The target was an IS110 family transposase from Corynebacterium.

Target sequence: MAYDFVIGMDVGKYFHHACVLDPQGRQVLSKRINQHEGSLRKIFGKFLTSDAEVLVVVDQPNNIGRLTVTVAQAIGADVRYLPGL

Starting antibody Fv, with VH and VL each numbered sequentially: VH: QVQLQQSGPGLVKPSGTLSLTCAVSGASSSDLRGLSWVRQSPGRGLEWIGGIGRRGNLLYSPSLKSRVTMSVDQPKNQFSLHLTSVTAADTAVYYCARSYLGSYYWGQGTLVTVSS VL: DIQLTQSPSSLSVSVGDRVTITCRASQAIDTLIAWYQQKPGKAPKLLLYADTKLESGVPSRFSGSGSGTDFTLTISSLQPEDFATYYCQHKYDRTFFGGGTKVEIK

This is the structural model for those sequences.
């Protein structure tokens, strides 16, 4: 599956670092995101359009990463775990 | 490197049907999502007609939906536009375009003139 | 529906001038803005994607900025090949284009 955007999430207890990459691996956005459903929906929704495939990659899918994974899946993005982000 | 090649007649009679085809070739040419038709006229500028969503669903401009049909020929990697009941107001350059990072990579354009 | 209003609709400028073109959305945009250059008889050419990123082969004199409802395209020092019409674009479930800004030689 080819993705239009890959969103790398360095998840944290109070906030996350989001790094969004294009298909050539170039950074299109780097932003601090609060640990809050509304903030996560906003950043993921910026890239998930009607014809865009989005992959969200988390460094921790359970515990502190569970909200991030749940929100990403709820809006229709694919989610993968990649240790060492 | 995706290539977009447009074909179809450039002259259509009033009340007739405008028909255009976009052939996709190159890497990932079997993935037709994000393809769209866009037209450009002096009076309305650039106007999105419709396109293919990420699930292969067809999306249509509400203002044109009653007159527009789009179709996909997956074996041939082709995406076609049919606009019925045309008038002079439908005279425009028609573009096939593919989404890239929320932006478009454009075909060469086809001038379609609606004239008696 | 989101409307994109470009200003100015045209401007008369000289080689070497700094050019700023604005694109205003009728409501705050949560998706990315793109900018295109179009010369007569040609298809639009992508200049900037993802708000501020230069497409490959586009000179660094082109830059983009803005957020929310207000976005700009800047040409820092206009060159003879930059006389053209410029469009902004926003895409979500549908695609919306600005009305264009024609940059002409003074």
């Amino acid at each position: 599956m080819a993705y239009d955007f890959v969103i790398g999430m360095d998840v944290g207890k109070y906030f996350h670092h989001a790094c969004v990459l294009d298909p050539q691996g170039r950074q299109v956005l780097s932003k601090r995101i609060n640990q809050h459903e509304g903030s996560l929906r906003k950043i993921f929704g910026k890239f998930l359009t009607s014809d865009a495939e989005v992959l969200v990659v988390v460094d921790q899918p359970n515990n502190i990463g569970r909200l991030t994974v749940t929100v990403a899946q709820a809006i229709g993005a694919d989610v993968r775990y990649l240790p060492g982000l | 490197q995706v290539q977009l090649q447009q074909s179809g007649p450039g002259l259509v009679k009033p009340s007739g049907t405008l028909s255009l085809t976009c052939a996709v070739s190159g890497a990932s040419s079997s993935d037709l999502r994000g393809l769209s038709w866009v037209r450009q006229s002096p009076g309305r500028g650039l106007e999105w007609i419709g396109g293919i969503g990420r699930r292969g669903n067809l999306l249509y401009s509400p203002s044109l939906k009653s007159r527009v049909t789009m179709s996909v020929d997956q074996p041939k990697n082709q995406f076609s536009l049919h606009l019925t009941s045309v008038t002079a107001a439908d005279t425009a350059v028609y573009y096939c375009a593919r989404s890239y990072l929320g932006s478009y990579y454009w075909g060469q354009g086809t001038l379609v003139t609606v004239s008696s | 529906d989101i409307q994109l209003t470009q200003s100015p609709s045209s401007l008369s400028v000289s080689v070497g001038d700094r050019v700023t073109i604005t694109c205003r959305a009728s409501q705050a945009i949560d998706t990315l803005i793109a900018w295109y250059q179009q010369k007569p008889g040609k298809a639009p050419k992508l200049l900037l994607y993802a708000d501020t990123k230069l497409e490959s082969g586009v000179p660094s004199r082109f830059s983009g900025s803005g957020s929310g409802t207000d976005f700009t395209l800047t040409i820092s020092s206009l060159q003879p090949e930059d006389f053209a019409t410029y469009y902004c674009q926003h895409k979500y479930d549908r695609t919306f284009f600005g009305g264009g800004t024609k940059v002409e030689i003074k």

Every structure and binding outcome here came from prediction, and none was measured.

The first candidate was VH L59F, in CDR-H2, where the leucine only grazed target S50. Predicted affinity was lower, and the complex could not be modelled reliably. So marginal a contact offered little explanation, and the starting design remained the incumbent.

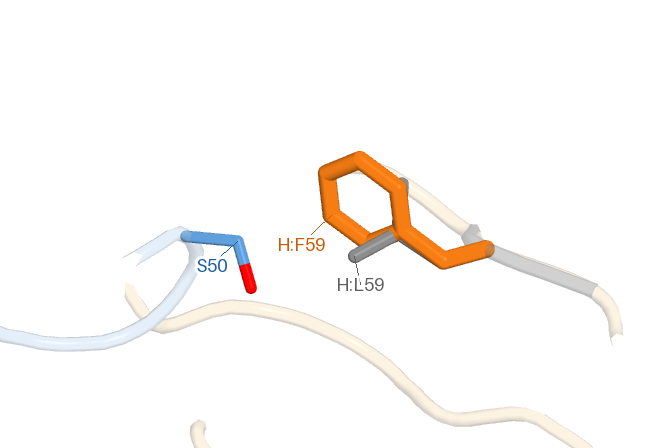
VH L59F laid onto the earlier design's pose near target S50, with the old side chain gray, the new one orange and target residues blue. These views use one predicted model apiece and draw its polar contacts as dashes; the text counts only contacts that most of the models share.

Next came VH R54K, also in CDR-H2. The arginine lay against target L48, S50, D51 and E53 and hydrogen-bonded to the backbone of T49 and S50. The modelled interaction got weaker, with no trustworthy pose. Lysine kept the charge, so this loop probably also needed arginine's broad, flat guanidinium group, with its greater capacity for hydrogen bonding.

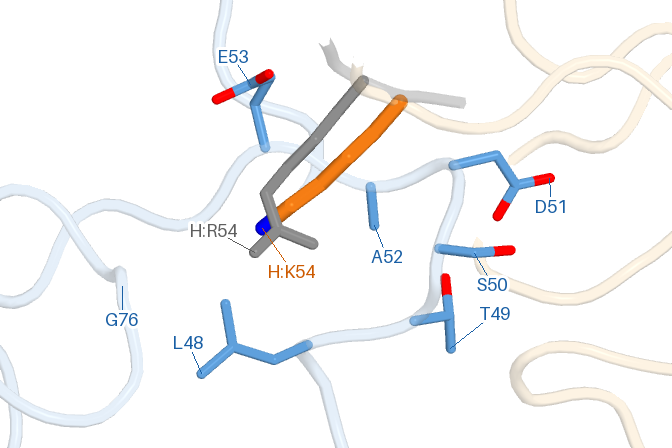
VH R54K beside target residues L48 to E53 and G76.

In CDR-H3, VH L101I replaced a leucine that rested on target F5, D22 and P23. Predicted affinity rose, making this the incumbent. Isoleucine kept F5 and P23 and let go of D22. Its branched shape may have fitted that hydrophobic pair better, though the contacts alone did not account for the gain.

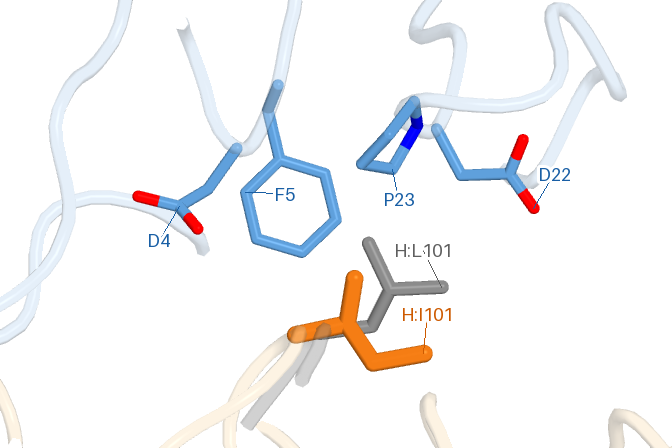
VH L101I with target D4, F5, D22 and P23.

VH R33H changed a CDR-H1 arginine that formed a salt bridge with target D4, hydrogen-bonded to the backbone of A2 and D51, and leaned on E53. The modelled interaction weakened, and the substitution was set aside. Histidine still met E53 and hydrogen-bonded to D4, but the salt bridge and backbone bonds were gone. Elsewhere, VH R54 gained contact with target A52, while VL K53 lost its bond to target Q27. Giving up a positive charge beside acidic residues was a plausible cost.

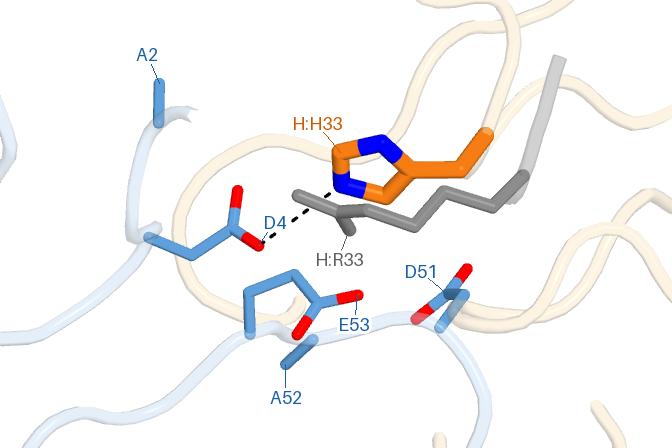
VH R33H among target A2, D4, D51, A52 and E53.

VH R54Y returned to the arginine that held the backbone of target T49 and S50 and lay along D51 and E53. Predicted affinity fell sharply, and no dependable complex emerged. A rigid, neutral ring presumably could supply neither the charge nor the hydrogen-bonding pattern that this acidic stretch favored.

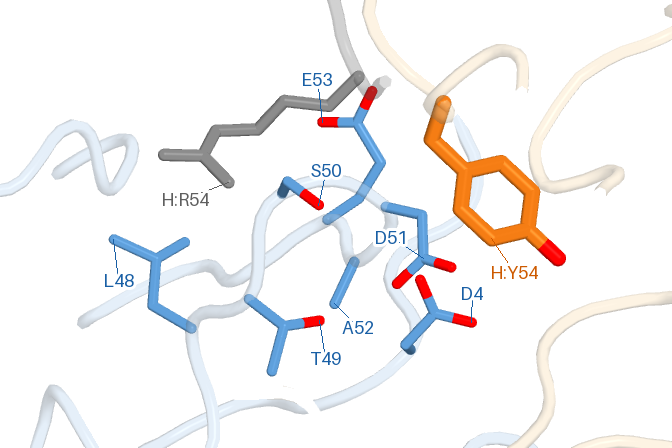
VH R54Y near target D4 and residues L48 to E53.

The following candidate combined VH Y100N/VL Y92K. VH Y100, in CDR-H3, touched target P23 and hydrogen-bonded to Q24, while VL Y92, in CDR-L3, bonded to target S50 through its backbone. The modelled interaction was essentially unchanged, so the incumbent stayed. The asparagine made no lasting contact, whereas the lysine kept the backbone bonds, which need no particular side chain. VL D93 gained a backbone bond to target S50, and VH R33 lost its bond to target D51. Gains and losses may have cancelled.

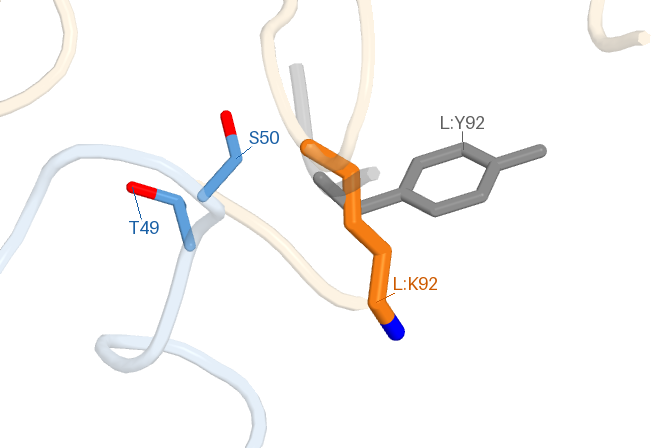
The VL Y92K substitution beside target T49 and S50.

VL Y92S/D93L altered that same backbone-bonded tyrosine together with its neighbor, an aspartate that merely brushed target S50. Here predicted affinity was much lower, and the binder could not be placed with confidence. The substitutions may have disturbed the shape of CDR-L3, but their separate effects were unknown.

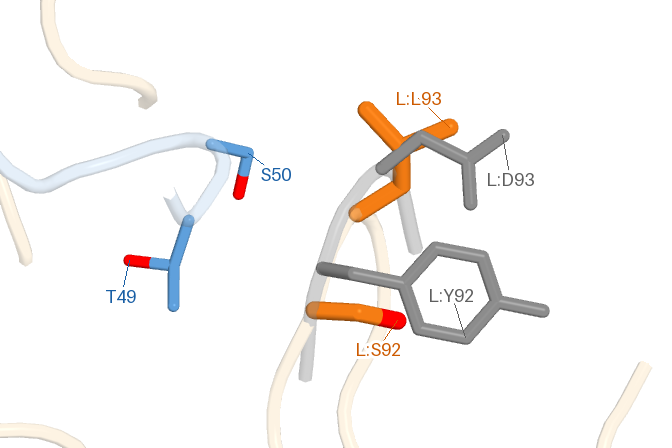
VL Y92S/D93L with target T49 and S50.

Another pairing was VH R54F/VL D93A, replacing the arginine along the target's T49 to E53 stretch and the aspartate at the edge of S50. The modelled interaction became far weaker, leaving no credible pose. Phenylalanine's lack of charge and side-chain hydrogen bonds fitted the earlier results at VH 54, although the alanine could also have contributed.

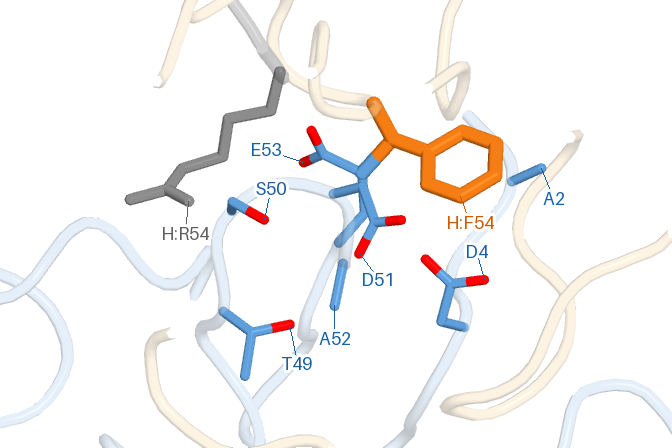
The VH R54F substitution near target A2, D4 and residues T49 to E53.

VL Y92G removed the side chain altogether from the residue whose backbone bonded to target S50. Predicted affinity stayed about level, and the incumbent was retained. Glycine preserved those bonds, and VL D93 again added a backbone bond to S50. The ring therefore seemed dispensable, which cast suspicion on D93L in the earlier serine pairing without isolating it.

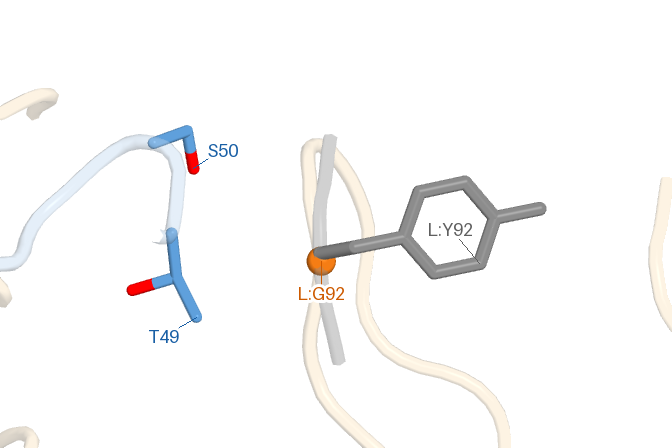
VL Y92G beside target T49 and S50.

Then came VH R33H/I101R. The arginine at 33 had engaged target A2, D4, D51 and E53, and the isoleucine at 101 had rested on F5 and P23. The modelled interaction got much stronger, and this pair became the incumbent.

VH H33 kept only the E53 contact. VH R101, however, lay along target D22 and P23, formed a salt bridge with D22, hydrogen-bonded to Q24 and used its backbone to bond to D4, at the price of approaching the positive R26. VH R54 traded packing against target S50 for A52, and VL D30 gained a salt bridge with target K42. Since R33H alone had been unfavorable, the new arginine was the likely driver, though the two could have cooperated. Its long stem could cover the proline while its tip reached polar partners.

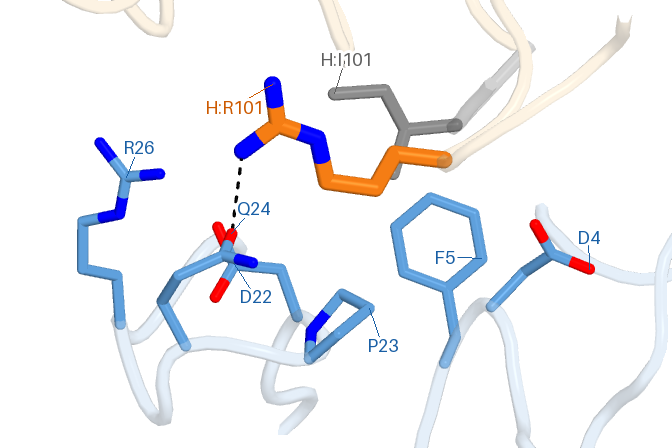
The VH I101R substitution with target D4, F5, D22, P23, Q24 and R26.

VH S29I changed a CDR-H1 serine that had no persistent contact with the target. Predicted affinity was higher, and the candidate took over as incumbent. The isoleucine made no steady contact either, but nearby VH H33 now bonded to the backbone of target A2 and settled against D4, and VH R54 regained its packing with S50. The benefit was probably indirect, perhaps through a better-positioned CDR-H1.

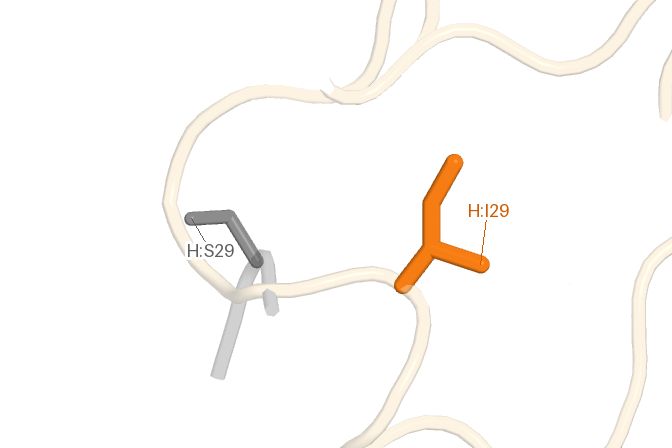
VH S29I, with the old binder laid onto the new pose and no target residue close enough to draw.

In CDR-L3, VL K91L replaced a lysine that lay against target D51 and formed a salt bridge with it. The modelled interaction grew weaker, so the lysine stayed. Leucine only skimmed target T49, S50 and D51. The lost charge pairing was the likely reason, since a hydrocarbon side chain offers little to a carboxylate.

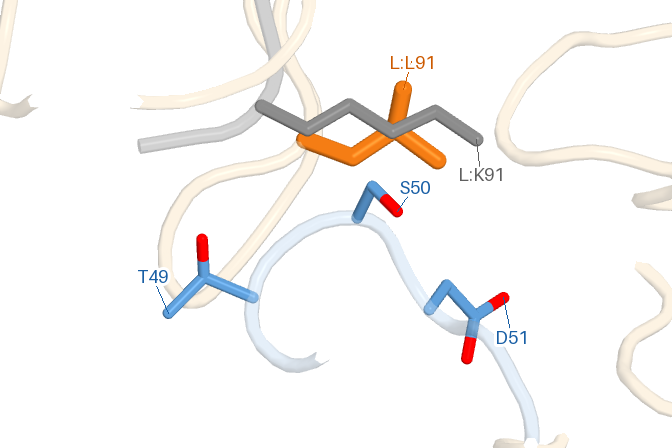
VL K91L near target T49, S50 and D51.

VH R101I put isoleucine back in place of the arginine that engaged target D4, D22, P23 and Q24. Predicted affinity dropped steeply, and the pose became uncertain. Isoleucine had improved on leucine earlier, but it could provide neither the salt bridge nor the bond to Q24. This single reversal supported a central role for the arginine.

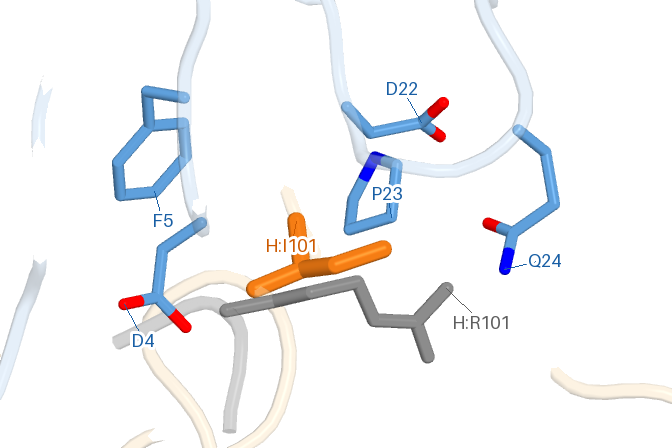
VH R101I with target D4, F5, D22, P23 and Q24.

VH Y100N was then tried alone, removing the ring that touched target P23 and hydrogen-bonded to Q24. The result was a far weaker modelled interaction, without a reliable structure. Asparagine was probably too short to preserve those contacts. Yet it had been tolerated alongside VL Y92K in an earlier incumbent, so its cost apparently depended on the surrounding sequence.

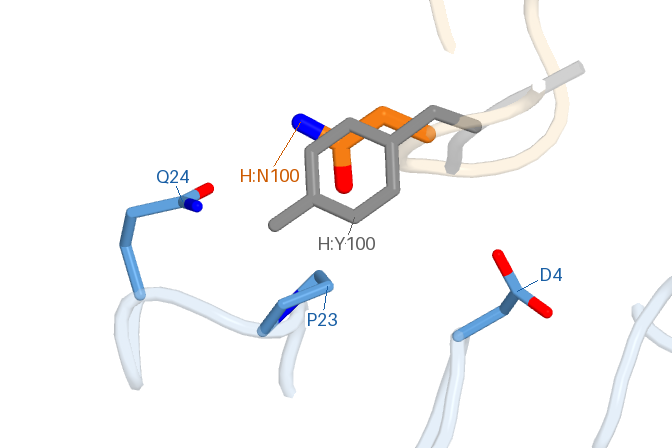
VH Y100N near target D4, P23 and Q24.

With VH R101Y, an aromatic residue replaced the arginine paired with target D22 and bonded to D4 and Q24. Predicted affinity was far lower, and no convincing placement was found. Tyrosine offered bulk and a hydroxyl, but apparently neither could stand in for a flexible, positively charged side chain.

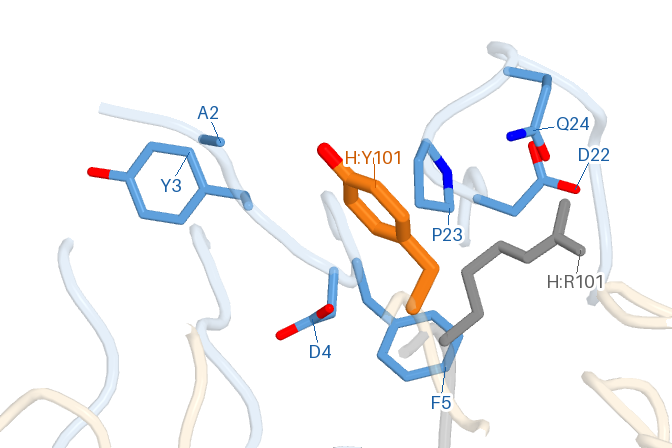
VH R101Y beside target residues A2 to F5 and D22 to Q24.

Over in CDR-L2, VL L54D changed a leucine whose backbone hydrogen-bonded to target R26. The modelled interaction weakened greatly, and the complex was left poorly defined. An acid near an arginine might have looked attractive, but the existing bond came from the backbone and did not explain the loss. The leucine may have helped hold its own loop in shape.

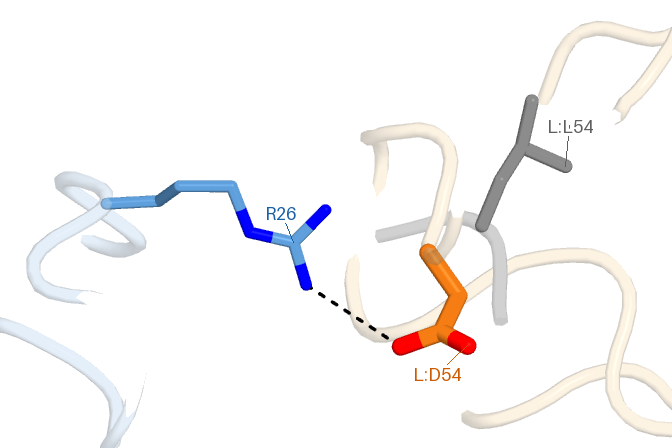
VL L54D with target R26.

VH R101S put a small polar residue in place of the arginine spanning target D22, P23 and Q24 and bonding to D4. Predicted affinity again fell a long way, with no secure pose, and the incumbent stood. Like isoleucine and tyrosine, serine lacked the positive charge, and it probably lacked the reach as well.

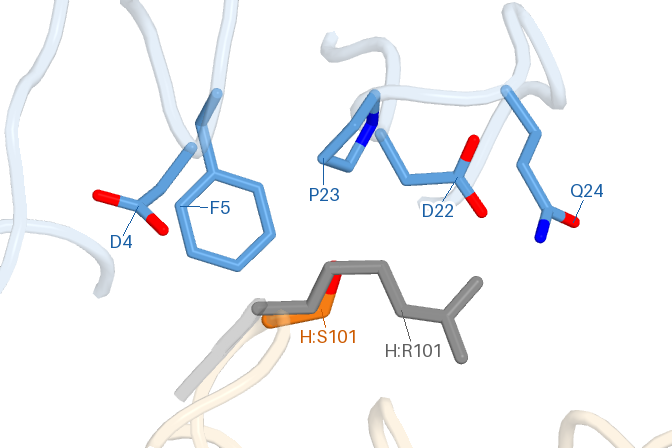
VH R101S among target D4, F5, D22, P23 and Q24.

The best design overall carried VH S29I/R33H/L101R with VL unchanged. Its interface was confidently modelled, and its predicted affinity was far higher than at the start.

Final sequence: VH: QVQLQQSGPGLVKPSGTLSLTCAVSGASISDLHGLSWVRQSPGRGLEWIGGIGRRGNLLYSPSLKSRVTMSVDQPKNQFSLHLTSVTAADTAVYYCARSYRGSYYWGQGTLVTVSS VL: DIQLTQSPSSLSVSVGDRVTITCRASQAIDTLIAWYQQKPGKAPKLLLYADTKLESGVPSRFSGSGSGTDFTLTISSLQPEDFATYYCQHKYDRTFFGGGTKVEIK

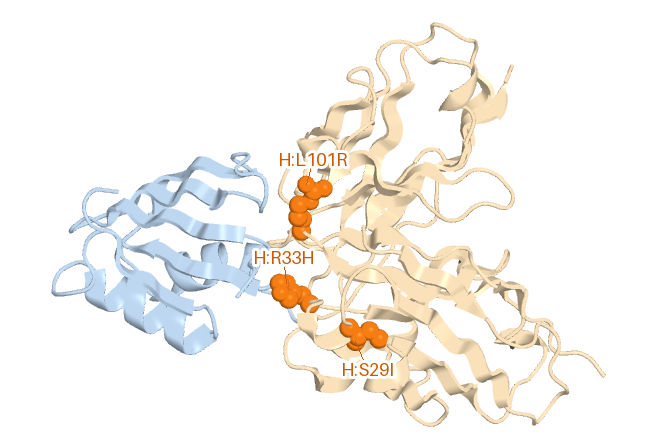
The whole final complex, with the target pale blue, the binder pale orange and side chains that differ from the start as orange spheres.

Taken together, the predictions favored positive side chains facing the target's acidic residues: arginine at VH 101 for D22 and its neighbors, arginine at VH 54 along L48 to E53, and lysine at VL 91 for D51. Tyrosine at VH 100 suited target P23 and Q24. Histidine at VH 33 served A2 to D4, though it was favored only in company with VH R101, and isoleucine at VH 29 seemed to support it. Among positions never varied, VL L32 covered target F5 and F47, and VL D51 paired with target K46. VL 92 could do without its ring.

The predictions disfavored lysine or aromatics at VH 54, neutral replacements for VH R101 or VL K91, and shortening VH Y100 in the final setting. They also argued against phenylalanine at VH 59, aspartate at VL 54 and, less certainly, replacing VL D93, even though those side chains had little or no direct contact with the target.